Q: Which surface does this antibody Fv cover on its target, an Lrp/AsnC family transcriptional regulator from Enterococcus raffinosus?

Target: MDETDKKILNLLKENARIPYSEIAQKVSLSPPAVKERITKMENTGIIDKYTIHINHKKLGKSIIAFIMFETINCKAF

Starting Fv: VH: QVQLKQSGPGLVQPSQSLSITCTVSGFSLTSVNVHWVRQSPGKGLEWLGVIWTSGNTAYNTPFTSRLSINKDNSKSQVFFKMNSLQSNDTAIYYCARTGSPDEDYILYWGQGTLVTVSA VL: DILLTQSPVILSVSPGERVSFSCRASQSADKYLHWYQQRTNGSPRLLIKYASELQSGIPSRFSGSGSGTDFTLSINSVESEDIADYYCQQSFSSPQTFGAGTKLELK

Folding the sequences together gives this model.
Amino acid sequence: MDETDKKILNLLKENARIPYSEIAQKVSLSPPAVKERITKMENTGIIDKYTIHINHKKLGKSIIAFIMFETINCKAF
Amino acid sequence: QVQLKQSGPGLVQPSQSLSITCTVSGFSLTSVNVHWVRQSPGKGLEWLGVIWTSGNTAYNTPFTSRLSINKDNSKSQVFFKMNSLQSNDTAIYYCARTGSPDEDYILYWGQGTLVTVSA
Amino acid sequence: DILLTQSPVILSVSPGERVSFSCRASQSADKYLHWYQQRTNGSPRLLIKYASELQSGIPSRFSGSGSGTDFTLSINSVESEDIADYYCQQSFSSPQTFGAGTKLELK
């Protein structure tokens, strides 16, 4: 795990869908060299999984309230 | 159907600017990178630059001071602007994309825009 | 920049002949070398990607080989529709570069 791998990880943290050629420009490598490093980090488990951030404000408030109301009702038995 | 359709040919006076619009269909600009390549008698096929899915750009070194690539994802349009044209900028200009953002061969080419810089 | 040198400049052939196009890189492009066909008044068309992978929809008479600095495009049996200019392109190092092309023409 060198400094270049750390830079690649930081770029993936900001945008997991960043193209290899954009990473390559930023870390002064060829796109194939970037792909090789990322594939190695995935295969060795340094990159464990890709996930998302959810904007909860844009989810309906009624879904959240419904879940809380059902939980309260079950405990009131 | 994947298509890249470019605005029509232009006659440009020396020192003036070139603008080309590349309108895409069959895919979203949020999921592909768009490259620009020109073809001239003097230098053949020449890579000019790229706009990535992020909207960030990179330009070939000779063009960094006079080339600007922008896009509007909602209109499916990529805008190419090059300033200070001279006669050796006479060429066919192409917008193009790879098969996917992680691939580096060019699969889909626009029809080309012939740009002539008058003497 | 990786310079791509294509040879010969012109190939003159009859239909049915086998032909080969050479592309030599000034430094290694690994397998990141691609071949394009351009007919008169047309846009380039991808034939071979990554030195040897035939693109979908391209006739099997086209093939590619090589790695590193020495690459070859071959047409097993030339057809009249194959009359065009042929270009190699490397995507190993930025900036991407193209060869000057080889013209295939009919005798």

A: The site spans a short helix, its flanking loops and the start of the next helix, though the starting Fv cannot be placed there reliably. Every structure and every change in binding described here is computed, not measured. HC and LC mark the binder's heavy and light chains, each numbered sequentially. The template is the best design so far, on which each mutant is built and against which it is judged.

Q: How does HC T53S + LC Y32R + LC S94Y fare?

A: It is inferior by the score. CDR-H2 loses a methyl group, CDR-L1 trades an aromatic ring for a positive charge, and CDR-L3 gains a ring. Neither design docks convincingly, so contacts cannot explain the drop.

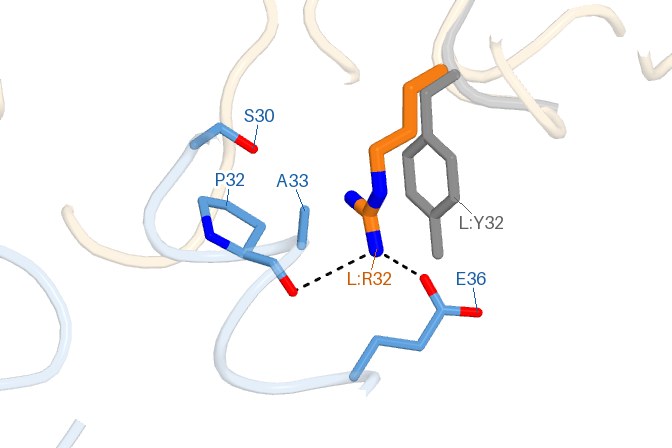
LC Y32R near target S30, P32 and E36, old binder overlaid on the new pose, with the old side chain gray, the new one orange and target residues blue. Dashes in these pictures mark polar contacts in a single prediction; the description keeps to bonds found in a majority of the models.

Q: What about HC D102G?

A: This mutant is also inferior. Glycine removes a carboxylate from CDR-H3 and may loosen the loop, but the pose is too uncertain to tell which matters.

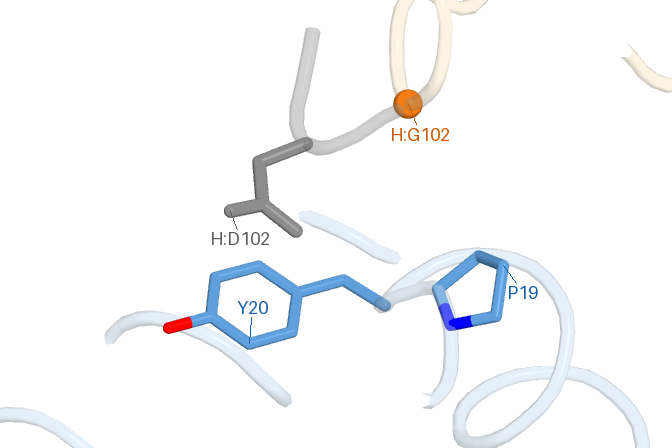
HC D102G with target P19 and Y20.

Q: And HC D104S, in the same loop?

A: Inferior by the score. Serine stays polar but drops the charge, which hints that the acid is useful, although no partner can be identified.

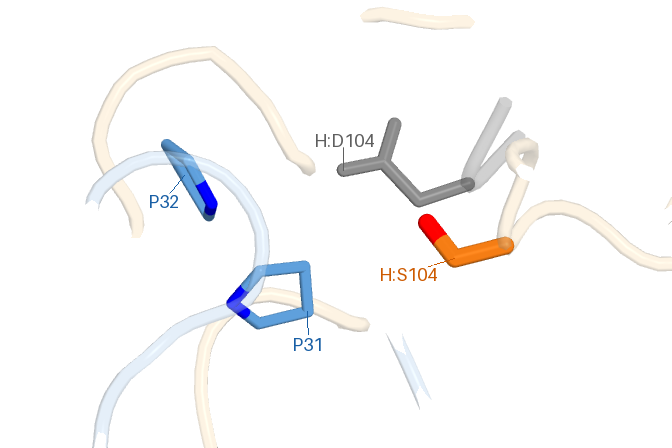
HC D104S with target P31 and P32.

Q: What comes of HC S54R + HC D104E + LC Y32T?

A: The result is inferior. CDR-H2 gains a long cation, the CDR-H3 acid lengthens, and CDR-L1 loses its ring. With docking unresolved, no single substitution can be blamed.

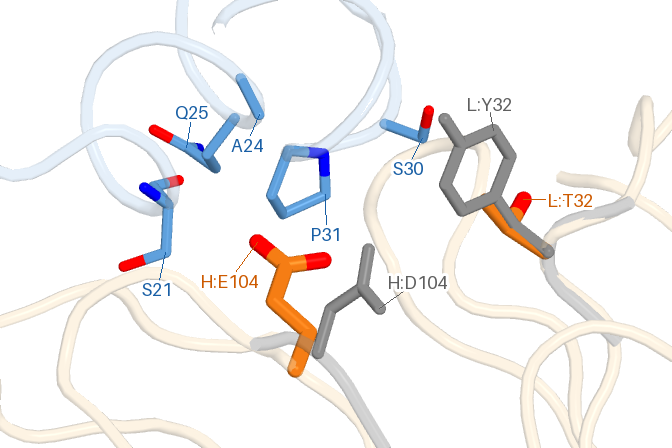
HC D104E and LC Y32T with target S21, Q25 and S30, old binder overlaid on the new pose.

Q: How about HC N56S + HC D102Y + LC Y32D?

A: By the score, it is inferior. A CDR-H2 side chain shortens while CDR-H3 and CDR-L1 exchange an acid and a ring, and no dependable interface appears.

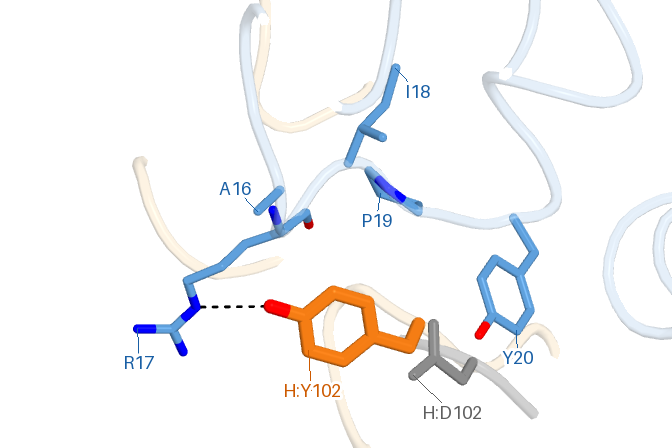
HC D102Y with target R17, P19 and Y20.

Q: What does LC S91D do?

A: It gives an inferior mutant. A charge near the base of CDR-L3 could be hard to accommodate, but there are no reliable contacts to support that guess.

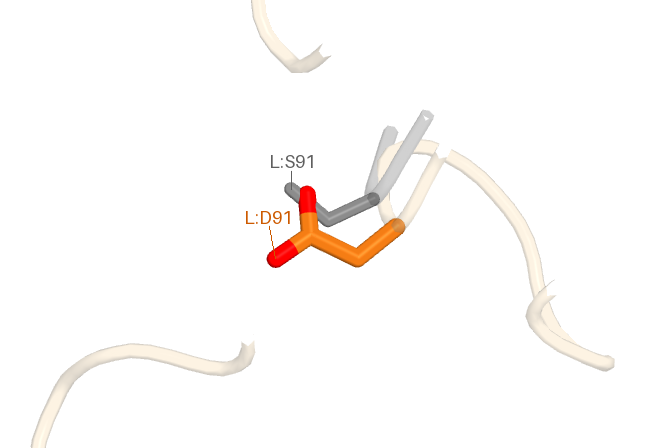
LC S91D, with no target residue close enough to draw.

Q: And HC N33D + HC G99E + LC F92H?

A: That is inferior too. Acids enter CDR-H1 and CDR-H3, and a CDR-L3 ring turns polar. The binder's position remains unclear, as does the cause.

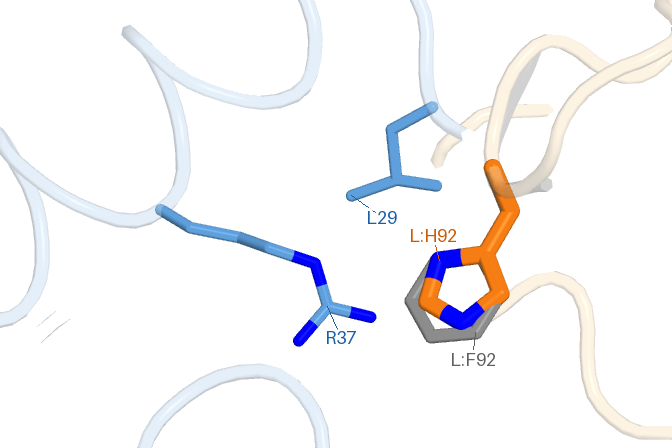
LC F92H with target L29 and R37, old binder overlaid on the new pose.

Q: What about HC N56T + HC D104S + LC S94T?

A: The mutant is inferior by the score. These small polar replacements leave the pose unsettled. HC D104S is unfavorable alone, so the threonines need not be responsible.

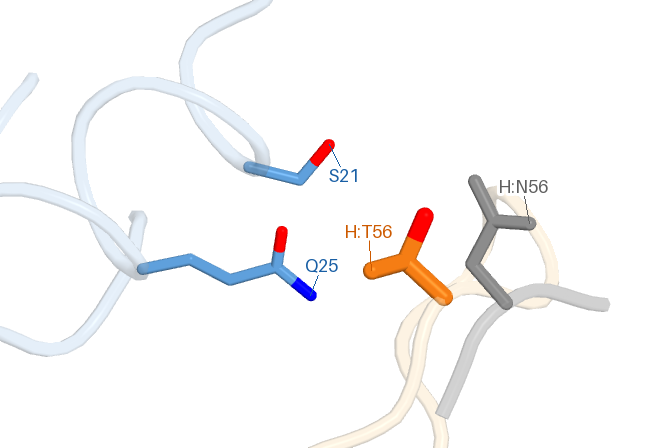
HC N56T with target S21 and Q25, old binder overlaid on the new pose.

Q: How does HC D102L + LC S91V + LC F92Y compare?

A: It comes out inferior. Both CDR3 loops gain a hydrophobic side chain and the LC ring gains a hydroxyl, without yielding a credible pose.

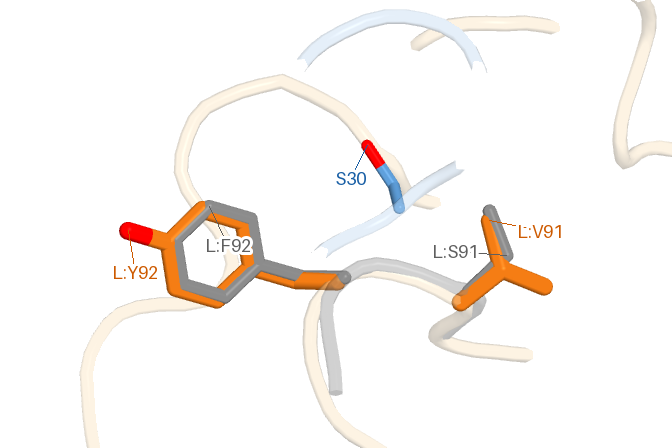
LC F92Y and LC S91V with target S30, old binder overlaid on the new pose.

Q: And HC N33D + HC D104E + LC F92M?

A: It is about level by the score, so the template stays. An added acid, a longer acid and a flexible replacement for the ring may be tolerated or may offset one another. Docking is still uncertain.

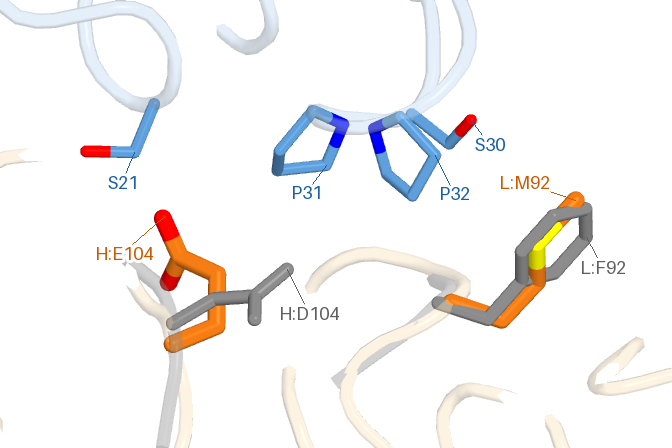
LC F92M and HC D104E with target S21, S30, P31 and P32.

Q: What happens with HC S54N + HC N56R + LC F92N?

A: The score marks it inferior. CDR-H2 becomes bulkier and more positive while CDR-L3 loses hydrophobic surface, but no trustworthy contacts show which matters.

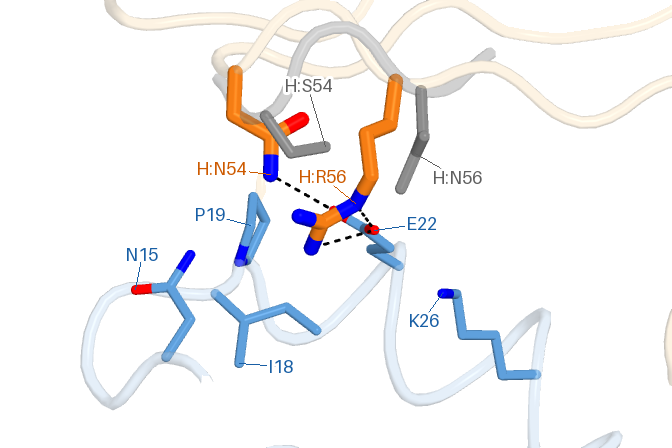
HC N56R and HC S54N with target P19, E22 and K26.

Q: What about HC S54T?

A: It is superior by the score and becomes the template. A credible pose now emerges, with HC T54 in CDR-H2 hydrogen-bonding to target E22 on the short helix and resting against it. Threonine keeps serine's hydroxyl, and its extra methyl plausibly adds packing and steadies that hydroxyl toward the carboxylate.

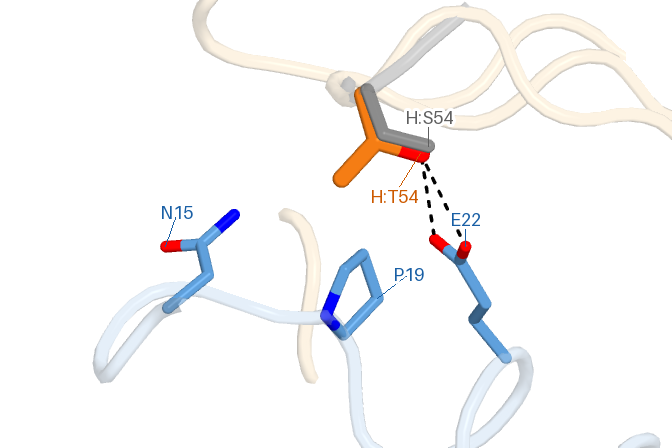
HC S54T with target N15, P19 and E22.

Q: And HC P101E?

A: This one is inferior. In the template, HC P101 in CDR-H3 lies against target P19, and with glutamate the pose is no longer dependable. An acid may be a poor partner for that nonpolar ring, with the acidic target E22 also close by.

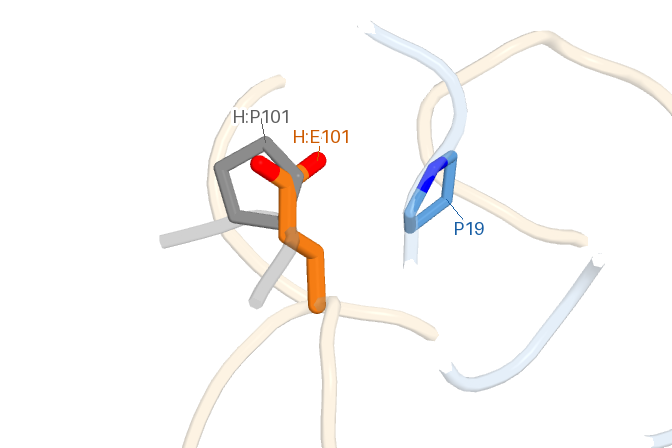
HC P101E with target P19.

Q: How does HC P101K + LC Y32D + LC F92I fare?

A: It is far superior by the score, and all three substitutions are carried forward. The binder shifts. HC K101 keeps the contact with target P19, perhaps through its hydrocarbon stem, and its backbone hydrogen-bonds to target S21. The two LC rings previously leaned on target P32. Now LC D32 meets target S30, and LC I92 sits against target S28 and L29, a sensible place for a branched hydrophobic group.

Q: Does the shift affect other residues?

A: Yes. HC N33 gains a hydrogen bond to target S21, HC D102 gains one to the backbone of target Y20, and HC D104 reaches target P31. HC W52 gives up its bond and packing with target S21, and HC T54 its packing with target E22. The smaller LC side chains may permit this reseating, but no substitution can be credited alone, and LC Y32D also appears in an earlier, inferior mutant.

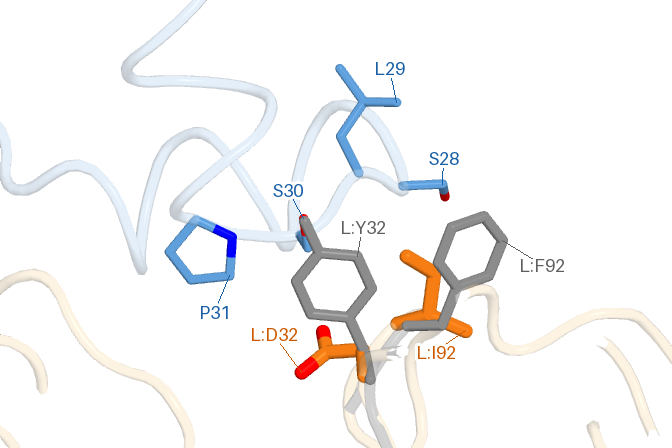
LC F92I and LC Y32D with target S28, L29 and S30, old binder overlaid on the new pose.

Q: What about HC D102V + HC D104Y + LC Q96L?

A: By the score it is far inferior. In the template, HC D102 bonds to and lies against target Y20, HC D104 touches target P31, and LC Q96 in CDR-L3 grazes target Q25. The mutant has no reliable pose. Valine cannot supply the side-chain hydrogen bond, a likely cost, though the other substitutions may contribute.

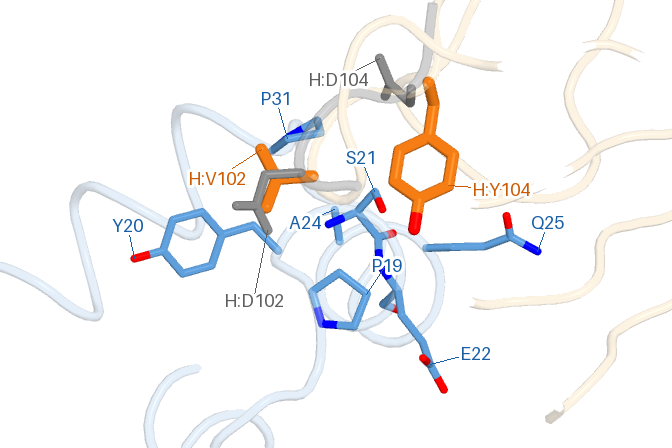
HC D102V and HC D104Y with target Y20, S21 and P31, mutant overlaid on the template's pose.

Q: And HC D102Y alone?

A: That is far inferior as well. Tyrosine still contacts target Y20, but the backbone hydrogen bond disappears and the binder slides. HC N33 and HC K101 lose their bonds to target S21, and LC D32 leaves target S30. HC W52 and HC T54 regain their former contacts, which does not compensate. The short carboxylate appears to anchor the pose in a way that ring packing cannot.

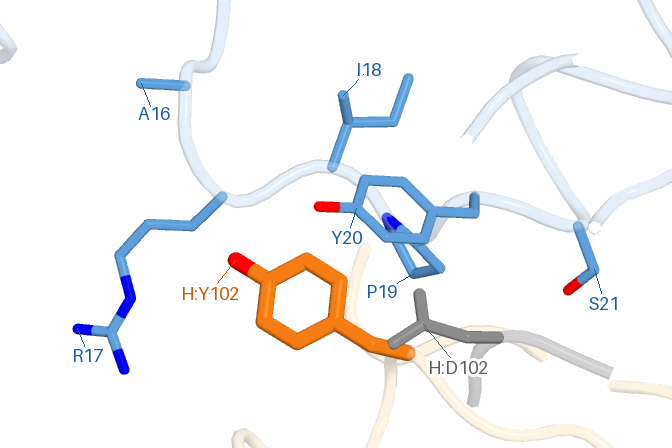
HC D102Y with target R17, P19, Y20 and S21.

Q: What does LC S91P do?

A: The mutant is superior by the score and becomes the template. Neither serine nor proline touches the target consistently, so contacts do not explain the gain. Proline may stiffen CDR-L3 in a useful shape beside LC I92.

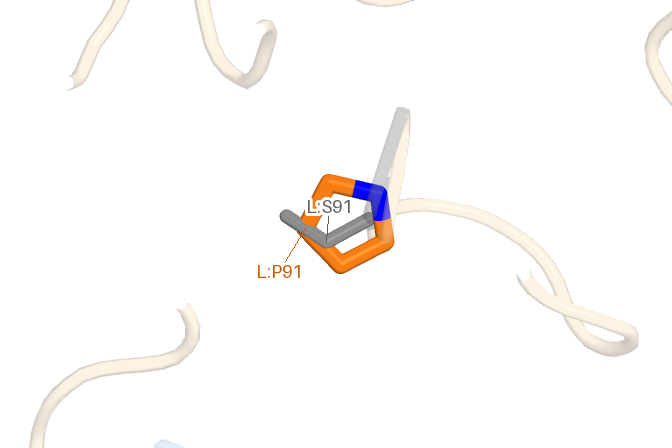
LC S91P, with no target residue close enough to draw.

Q: And LC D32N + LC Y50W + LC S94R?

A: It proves far inferior by the score. In the template, LC D32 touches target S30, LC Y50 in CDR-L2 rests on target P32, and LC S94 nestles against target Q25 with a hydrogen bond. Afterward the binder cannot be placed reliably. The larger side chains may crowd the interface, or the lost acid may matter, but these effects cannot be separated.

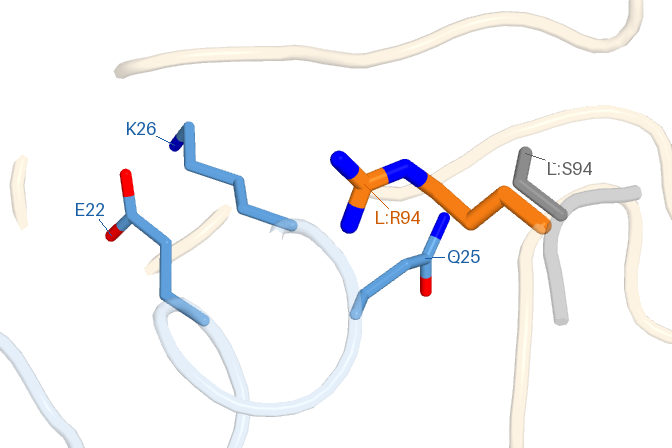
LC S94R with target E22, Q25 and K26, mutant overlaid on the template's pose.

Q: Which design is best overall?

A: The one carrying HC S54T + HC P101K + LC Y32D + LC S91P + LC F92I. It is far superior to the start by the score, and its predicted interface is well defined.

Final Fv: VH: QVQLKQSGPGLVQPSQSLSITCTVSGFSLTSVNVHWVRQSPGKGLEWLGVIWTTGNTAYNTPFTSRLSINKDNSKSQVFFKMNSLQSNDTAIYYCARTGSKDEDYILYWGQGTLVTVSA VL: DILLTQSPVILSVSPGERVSFSCRASQSADKDLHWYQQRTNGSPRLLIKYASELQSGIPSRFSGSGSGTDFTLSINSVESEDIADYYCQQPISSPQTFGAGTKLELK

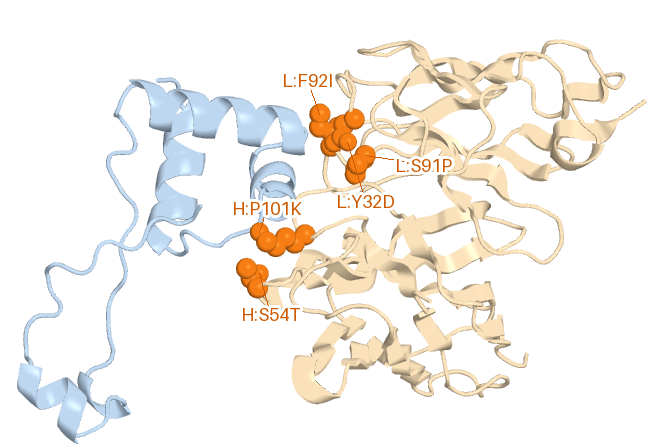
The final complex, with the target pale blue, the binder pale orange and side chains that differ from the start as orange spheres.

Q: What does this target want from a binder?

A: The predictions favor compact polar partners along the short helix. The clearest cases are HC D102 at the backbone of target Y20 and HC T54 at target E22. HC N56 also bonds to target E22, HC N33 and the HC K101 backbone to target S21, and LC S94 and LC Q96 to target Q25.

Around these bonds, the modelled packing comes from HC W52 on target E22 and Q25, HC K101 on target P19, HC D104 on target P31 and LC Y50 on target P32. Smaller residues, LC D32 and LC I92, suit the target's S28–S30 loop, though their benefit is seen only together with HC K101. Proline is favored at LC 91, apparently for an indirect reason.

The predictions argue against replacing HC D102, putting serine at HC 104, or placing an acid at HC 101 or LC 91. More tentatively, they discourage added bulk at LC 50 and LC 94.